# Single replacements in a minibinder against CMP deaminase

The starting design is a 78-residue minibinder that lays one strand and one helix against its target, CMP deaminase.

Target sequence: MSWDQRFLDLAQHISRWSKDPSTKVGAVAVRDRRVLATGYNGFPRGVADLPGRLADRNEKLLRTVHAEANIIAQAARSGVSLDRATVYVWPFLPCSSCCTLLIQAGIKRVVVPDMPIPDRWSESFDMSQKMFKEATVELTLMEVEF

Starting binder sequence: MSEAEEMKERLREAARETLERFKRGEIDAVEIILDFGDFYLNVFMPPDDAEEAERMLEEFLEVIEEMIEAWVEDEENQ

Predicted complex (target, then binder):
Amino acid sequence: MSWDQRFLDLAQHISRWSKDPSTKVGAVAVRDRRVLATGYNGFPRGVADLPGRLADRNEKLLRTVHAEANIIAQAARSGVSLDRATVYVWPFLPCSSCCTLLIQAGIKRVVVPDMPIPDRWSESFDMSQKMFKEATVELTLMEVEF
Amino acid sequence: MSEAEEMKERLREAARETLERFKRGEIDAVEIILDFGDFYLNVFMPPDDAEEAERMLEEFLEVIEEMIEAWVEDEENQ
């Protein structure tokens, strides 16, 4: 098993920590086989995961931090640079807003599973692919075995 | 004791220490930072309570122990 596959599997494990009832996303930032930060989508630390907030889409989306943003926040909190790191994201490509954050953090490469994407997200993912290419961020789609 | 077993023992000691601090209310999240030189782990896990913390940590440690085995194997083959 390649190390890219091992770190993507780790991102998948971390995604299961998410309490989001619809979409569970996990992310891992790595440099030189060193796990620099981990994150999953959820409410900020100390913001209560009340069932009513999670069940109501508007209440949830107002409070939810994306996994990719959480690894950047974690790195900032711990004083760890993500410059030239690789970020593994499960199960989908970063949305366009998270893509901009990863570029500004100095991310060199993004690895995601090669999975069908929902039609409603196709425009955002197309934009992310274009921005990664413009910023010379390598994008790797890993074959997933079921 | 092999290198892999030594690294796993240090991992479990770090996990035990951070879990106990969480149970005492000294920290509000489990955080593991380990540095073995070329192998580094920095993980943040905010469980709801001690029972969830123990379960999540046990499952996570199994994953990391496998990665330690693989890392040591690759090091030995270089």

All structures and changes in binding described here come from computation, not measurement.

The binder's second strand pairs with a target strand, with binder Tyr40 and Asn42 making backbone hydrogen bonds to target Val35. Binder Val43, Met45, Met56 and Phe60 gather around target Trp17. Along the binder's second helix, Val63 meets target His13, Met67 covers target Phe7 and Leu10, and Ala70 and Trp71 rest against target Trp3. Binder Asp35, Asp48 and Asp74 form salt bridges with target Arg34, Lys19 and Arg33, respectively.

Each design makes one replacement in the incumbent, the best binder so far.

## Design 1: Val43 to Thr

Binder Val43, on the second strand, leans against target Trp17. Threonine keeps its branched shape but exchanges a methyl for a hydroxyl. The design ranks far lower and is dropped. It cannot be placed reliably on the target, so no contacts explain the loss. The hydroxyl may be costly to bury in this starting interface.

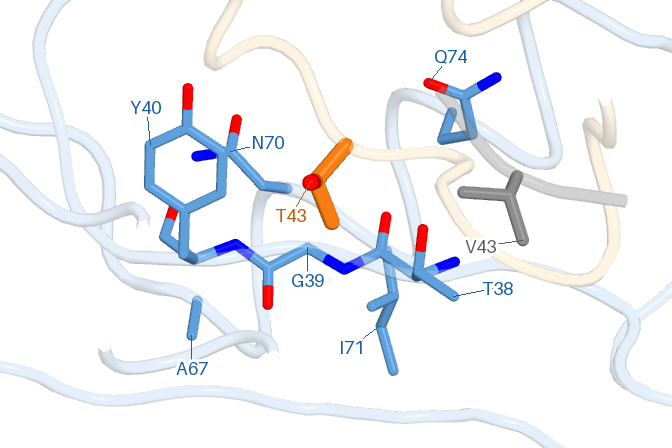
Val43 to Thr laid onto the earlier pose, with the old side chain gray, the new one orange, and target residues including Thr38, Tyr40 and Gln74 blue. These views use one predicted model apiece and draw its polar contacts as dashes; the discussion ignores those that don't recur across predictions.

## Design 2: Ala70 to Thr

On the binder's second helix, Ala70 fits against target Trp3 and Arg6. With threonine there, predicted affinity decreases, and alanine stays. Thr70 keeps the Arg6 contact but loses Trp3, and new salt bridges elsewhere do not compensate. A branched, polar residue probably suits both this spot and the helix less well.

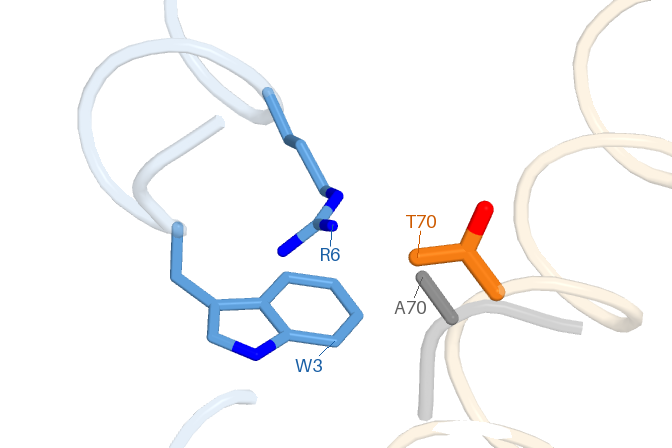
Ala70 to Thr beside target Trp3 and Arg6.

## Design 3: Pro46 to His

Binder Pro46, in the loop after the second strand, rests on target Tyr40. The histidine version is predicted to bind better and becomes the incumbent. His46 makes a backbone hydrogen bond with target Tyr40 and lies against target Arg45. That arginine also gains binder Ala29 while losing Phe44, and binder Glu52 pairs with target Lys19. Proline has no amide hydrogen and restricts the chain, so the gain may owe more to its removal than to the histidine ring.

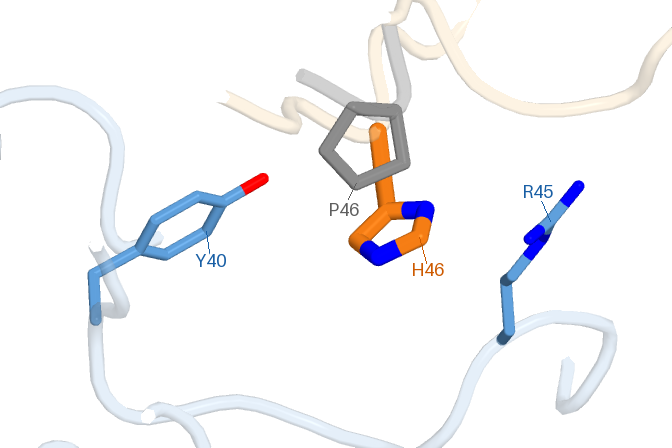
Pro46 to His with target Tyr40 and Arg45.

## Design 4: Met45 to Ile

Isoleucine replaces binder Met45, a strand residue in contact with target Trp17. Computed binding goes down, so methionine is kept. Ile45 still reaches Trp17, and the contacts alone do not explain the decline. The longer, more flexible methionine may follow the indole surface more closely.

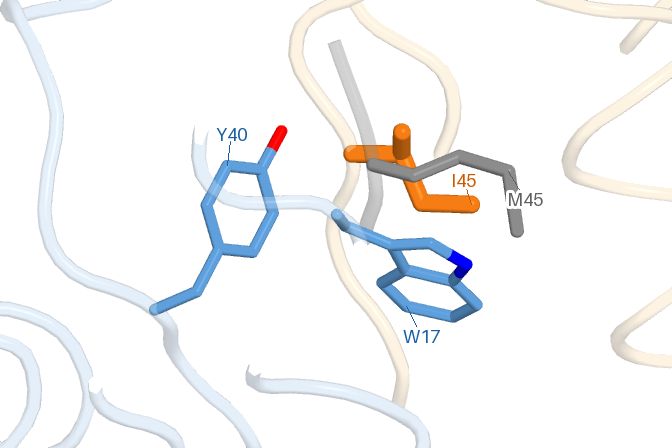
Met45 to Ile near target Trp17 and Tyr40.

## Design 5: Glu59 to Ile

Binder Glu59, on the second helix, only grazes target His13. With isoleucine in its place, the modelled interface deteriorates sharply, and the incumbent stands. Ile59 makes the same marginal contact, leaving this large loss unexplained. A residue with little direct contact is not necessarily free to change.

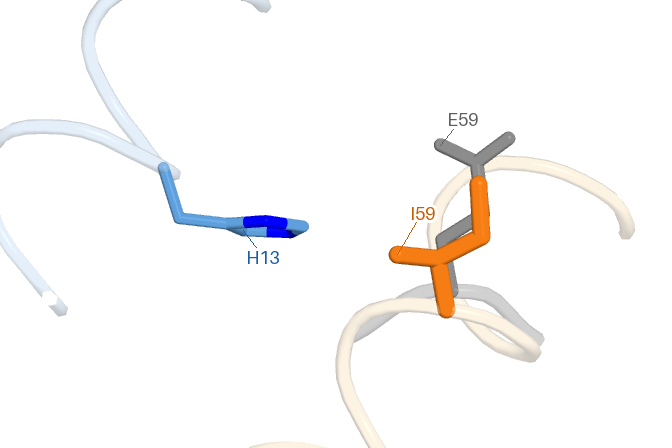
Glu59 to Ile beside target His13.

## Design 6: Asp28 to Asn

Binder loop residue Asp28 lies against target Arg45 and forms a salt bridge with it. Asparagine, similar in shape but neutral, leaves predicted affinity about the same and is not adopted. Asn28 only brushes target Arg45 and Gly46. However, binder Glu31 now forms a bridge with Arg45 and Phe44 contacts it, which may offset the lost charge pair.

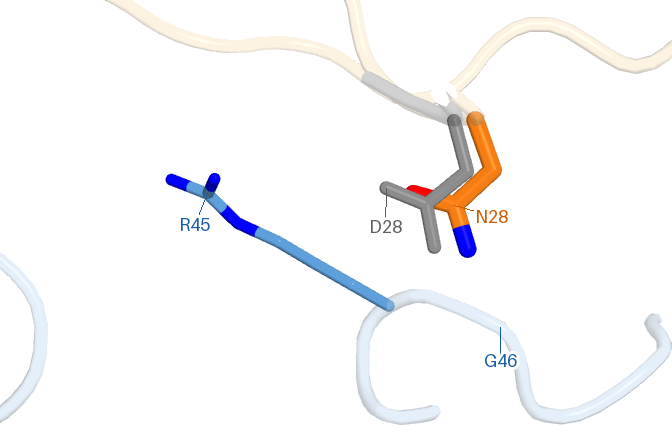
Asp28 to Asn with target Arg45 and Gly46.

## Design 7: Phe44 to Glu

Binder Phe44, on the second strand, sets its ring against target Gln74. With glutamate there, predicted affinity increases, and the replacement is carried forward alongside His46. Glu44 forms salt bridges with target Arg45 and Arg77, while binder Glu31 also pairs with Arg45. An acid plausibly suits this basic patch, although shedding the bulky ring may matter as much as gaining charge.

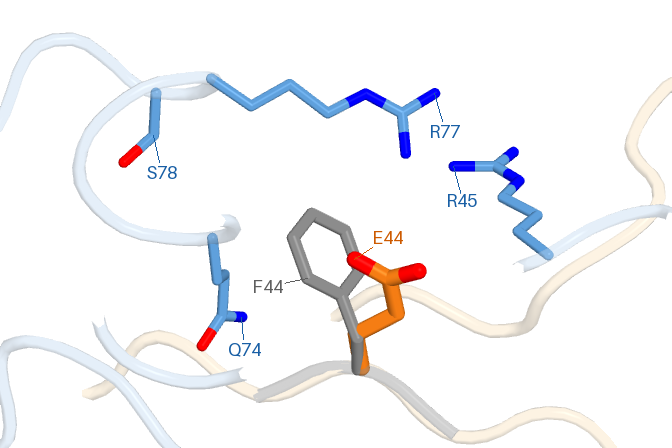
Phe44 to Glu among target Arg45, Gln74, Arg77 and Ser78.

## Design 8: Glu44 to Ile

Isoleucine replaces binder Glu44, the partner of target Arg45 and Arg77. The design ranks about level with the incumbent, which keeps glutamate. Ile44 contacts target Gln74 in place of the two bridges, and binder Ala29 and Glu31 let go of Arg45. Charge therefore seems dispensable here. Isoleucine branches at its beta carbon, a shape that favors strands and may compensate.

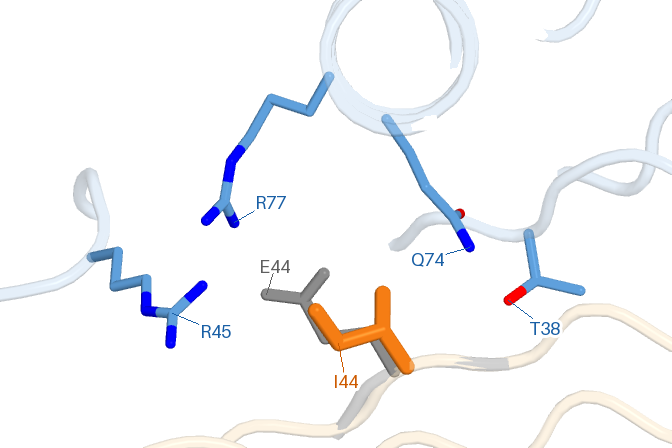
Glu44 to Ile with target Thr38, Arg45, Gln74 and Arg77.

## Design 9: Glu3 to Leu

Glu3, on the binder's first helix, has no lasting contact with the target. Computed binding is essentially unchanged with leucine, and glutamate stays. Leu3 also finds no steady partner, the likely reason for the indifference. A backbone hydrogen bond between binder His46 and target Lys19, present in the incumbent, disappears without evident cost.

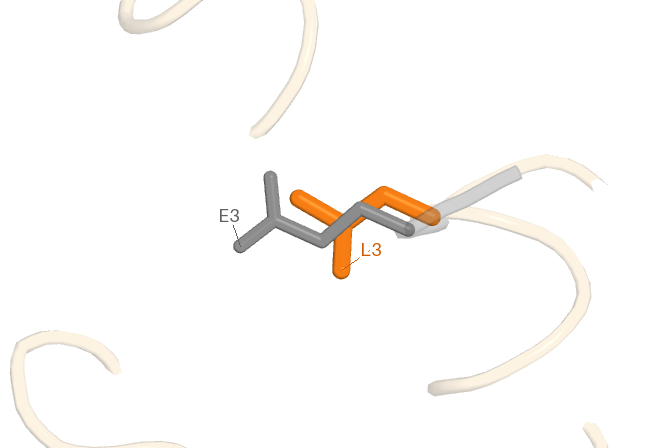
Glu3 to Leu, with no target residue near enough to draw.

## Design 10: His46 to Asp

Binder His46 contacts target Arg45 and makes backbone hydrogen bonds with target Lys19 and Tyr40. The aspartate version is predicted to bind about equally well, and histidine remains. Asp46 loses the Arg45 contact but keeps both bonds. That such different side chains perform alike suggests this loop position works mainly through its backbone.

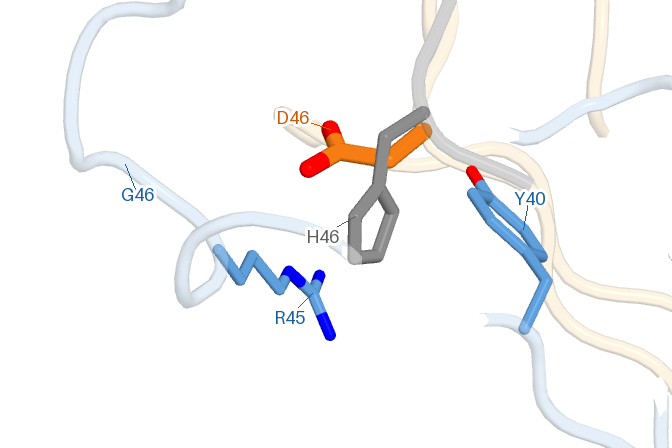
His46 to Asp near target Tyr40, Arg45 and Gly46.

## Design 11: Glu44 to Leu

Leucine takes the place of binder Glu44, removing the charge that pairs with target Arg45 and Arg77. Predicted affinity decreases steeply, and glutamate is retained. No dependable binding arrangement emerges. Since isoleucine is tolerated, lost charge alone is an unlikely cause. Leucine branches farther from the backbone, and that shape may fit this strand position poorly.

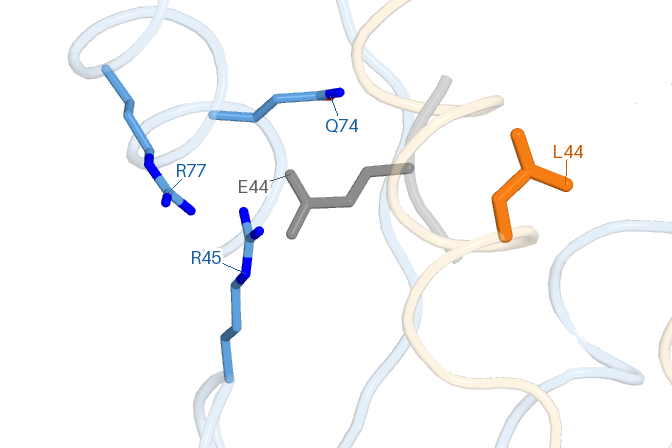
Glu44 to Leu laid onto the earlier pose, with target Arg45, Gln74 and Arg77.

## Design 12: Asn42 to Gln

Binder Asn42 pairs backbone to backbone with target Val35, and also hydrogen bonds to target Gln74, Ser78 and the backbone of Leu36. Lengthening it to glutamine makes little difference to computed binding, so the incumbent holds. Gln42 retains only the Val35 pairing, suggesting that the other bonds bring little net benefit.

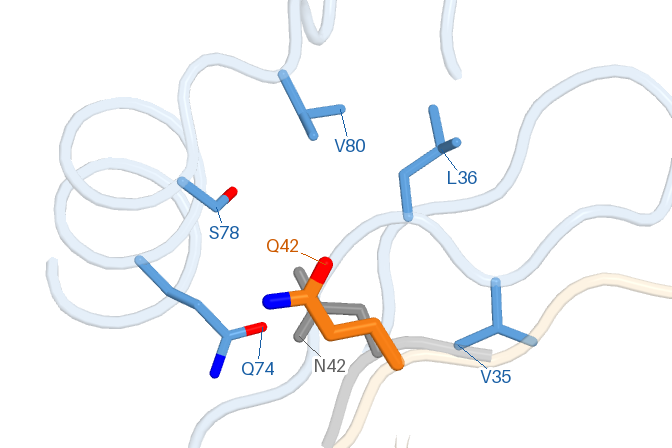
Asn42 to Gln among target Val35, Leu36, Gln74, Ser78 and Val80.

## Design 13: Asn42 to Val

Valine removes the amide of binder Asn42, the residue bonded to target Val35, Leu36, Gln74 and Ser78. The ranking hardly moves, and asparagine stays. Val42 keeps the Val35 pairing, rests against Leu36 and adds a backbone hydrogen bond with target Thr38. A nonpolar residue apparently serves as long as the strands remain paired.

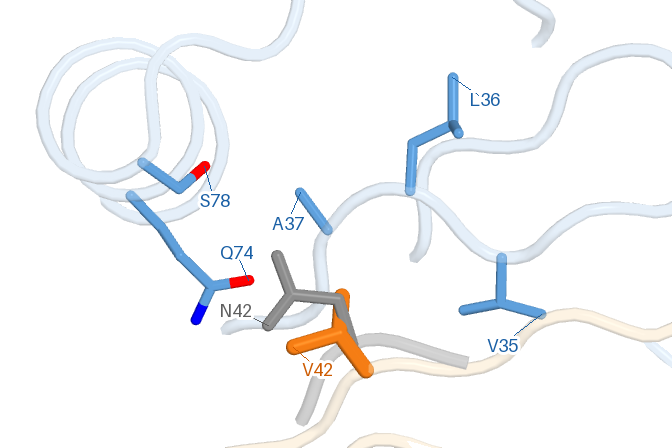
Asn42 to Val with target Val35, Leu36, Ala37, Gln74 and Ser78.

## Design 14: Pro47 to Phe

Binder loop residue Pro47 makes only glancing contact with target Lys19. The phenylalanine design is predicted to bind much worse and is discarded. Phe47 engages Lys19 no more closely, while binder His46 loses its backbone bond to that lysine and binder Asp48 no longer nestles against it. This proline may hold the loop in a shape that positions its neighbors.

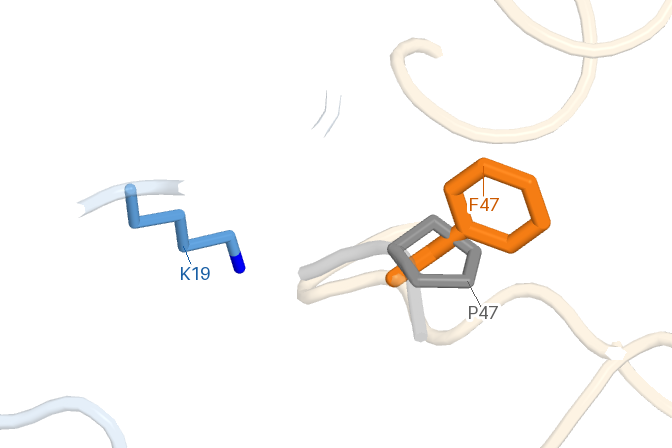
Pro47 to Phe beside target Lys19.

## Design 15: Asn42 to Ser

Serine shortens binder Asn42, which reaches target Leu36, Gln74 and Ser78 besides pairing with Val35. Predicted affinity holds roughly steady, and the incumbent is unchanged. Ser42 keeps only the backbone bond to Val35. That bond is common to all four residues seen here and is probably the position's main contribution.

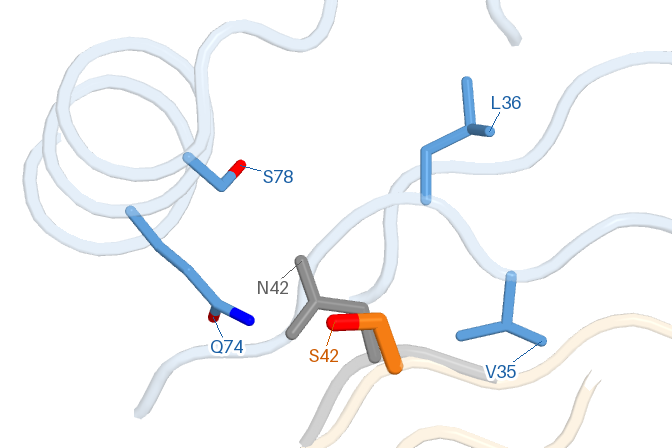
Asn42 to Ser near target Val35, Leu36, Gln74 and Ser78.

## Design 16: Val43 to His

Histidine puts a polar ring at binder Val43, which touches target Trp17. Computed binding goes far down, and the replacement is rejected. The model finds no trustworthy placement for the binder. Crowding is a plausible cause, since the ring needs considerably more room than valine.

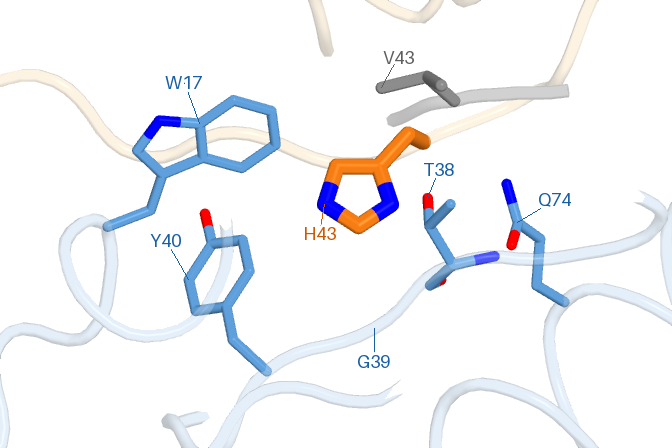
Val43 to His laid onto the earlier pose, with target Trp17, Thr38, Tyr40 and Gln74.

## Design 17: Leu41 to Trp

Leu41, on the binder's second strand, sits against target Val35. With tryptophan, the design ranks lower, so leucine stays. Trp41 reaches target Leu10 as well as Val35, and binder Met67 gains target Arg6, while binder His46 loses its bond to target Lys19. The large indole may disturb the fit even as it adds contacts.

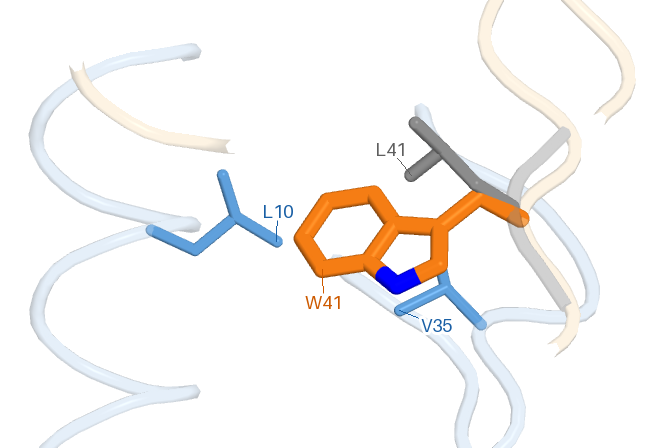
Leu41 to Trp with target Leu10 and Val35.

## Design 18: Val43 to Thr

Threonine replaces binder Val43, a neighbor of target Trp17, in an incumbent carrying Glu44 and His46. The modelled interface improves, and this design becomes the incumbent. Thr43 lies against target Thr38 and hydrogen bonds to it. Binder Glu44 gains contact with target Gln74, while binder His46 and Asp48 each lose a contact with target Lys19.

The same replacement ranks far lower in design 1. The two intervening replacements may seat the strand so that the hydroxyl finds a partner, but no design shows whether one or both are needed.

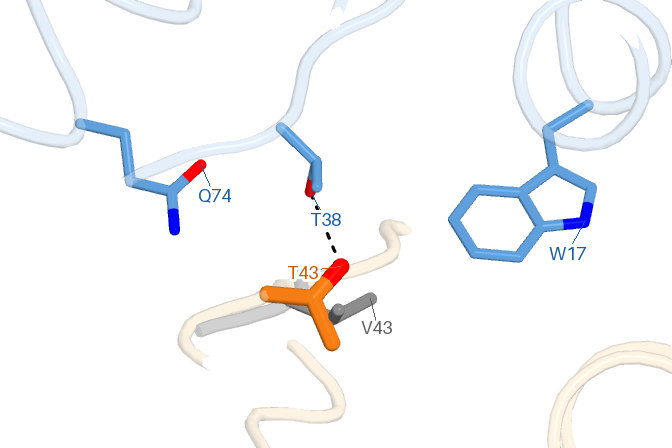
Val43 to Thr among target Trp17, Thr38 and Gln74.

## Design 19: Glu52 to Asn

Binder Glu52, on the second helix, forms a salt bridge with target Lys19. The shorter, neutral asparagine brings a large decrease in predicted affinity, and glutamate is kept. The complex is too uncertain to read contacts from. Losing the bridge may loosen this end of the interface, and asparagine's weaker preference for helices could contribute.

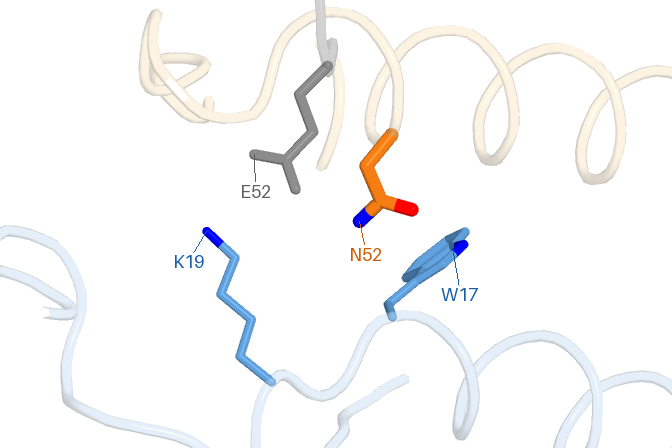
Glu52 to Asn laid onto the earlier pose, with target Trp17 and Lys19.

## The resulting binder: Val43 to Thr, Phe44 to Glu and Pro46 to His

Design 18 is the best overall. With these three replacements, it ranks far higher than the starting design, and its interface is predicted with confidence.

Final binder sequence: MSEAEEMKERLREAARETLERFKRGEIDAVEIILDFGDFYLNTEMHPDDAEEAERMLEEFLEVIEEMIEAWVEDEENQ

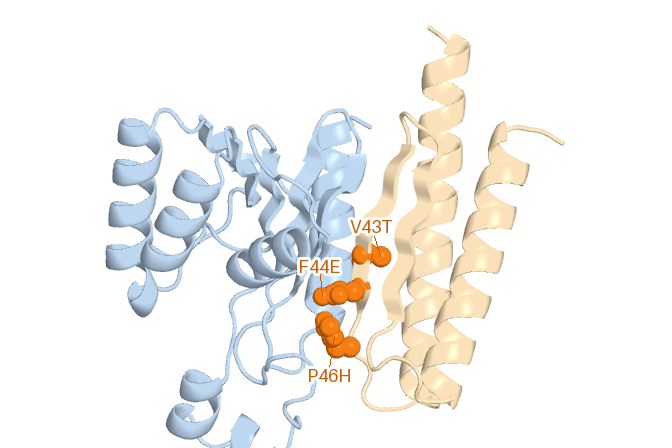
The whole final complex, with the target pale blue, the binder pale orange and the side chains that differ from the start as orange spheres.

## What this target wants from a binder

The predictions favor a binder strand paired with target Val35 through positions 40 and 42, with considerable side-chain freedom at 42. Beside it, nonpolar binder residues cover the target's helical surface: Met45, Met56 and Phe60 on Trp17, Met67 on Phe7 and Leu10, and Ala70 and Trp71 on Trp3. Most of these are untested, but methionine is preferred to isoleucine at 45, and alanine to threonine at 70.

Near target Thr38 and Arg45, the predictions favor glutamate or isoleucine at binder position 44, a backbone free to hydrogen bond at 46, and a compact residue at 43. Threonine helps at 43 with Glu44 and His46 present, but not in the starting design, so a rejected replacement can merit another look once its neighbors change. Near target Lys19, the predictions favor keeping binder Pro47 and the acidic Glu52.

The binder replacements to avoid, by computed binding, include bulky rings at 41, 43 and 47, leucine at 44, asparagine at 52 and isoleucine at 59. Shape and context appear to matter more than simply adding contacts.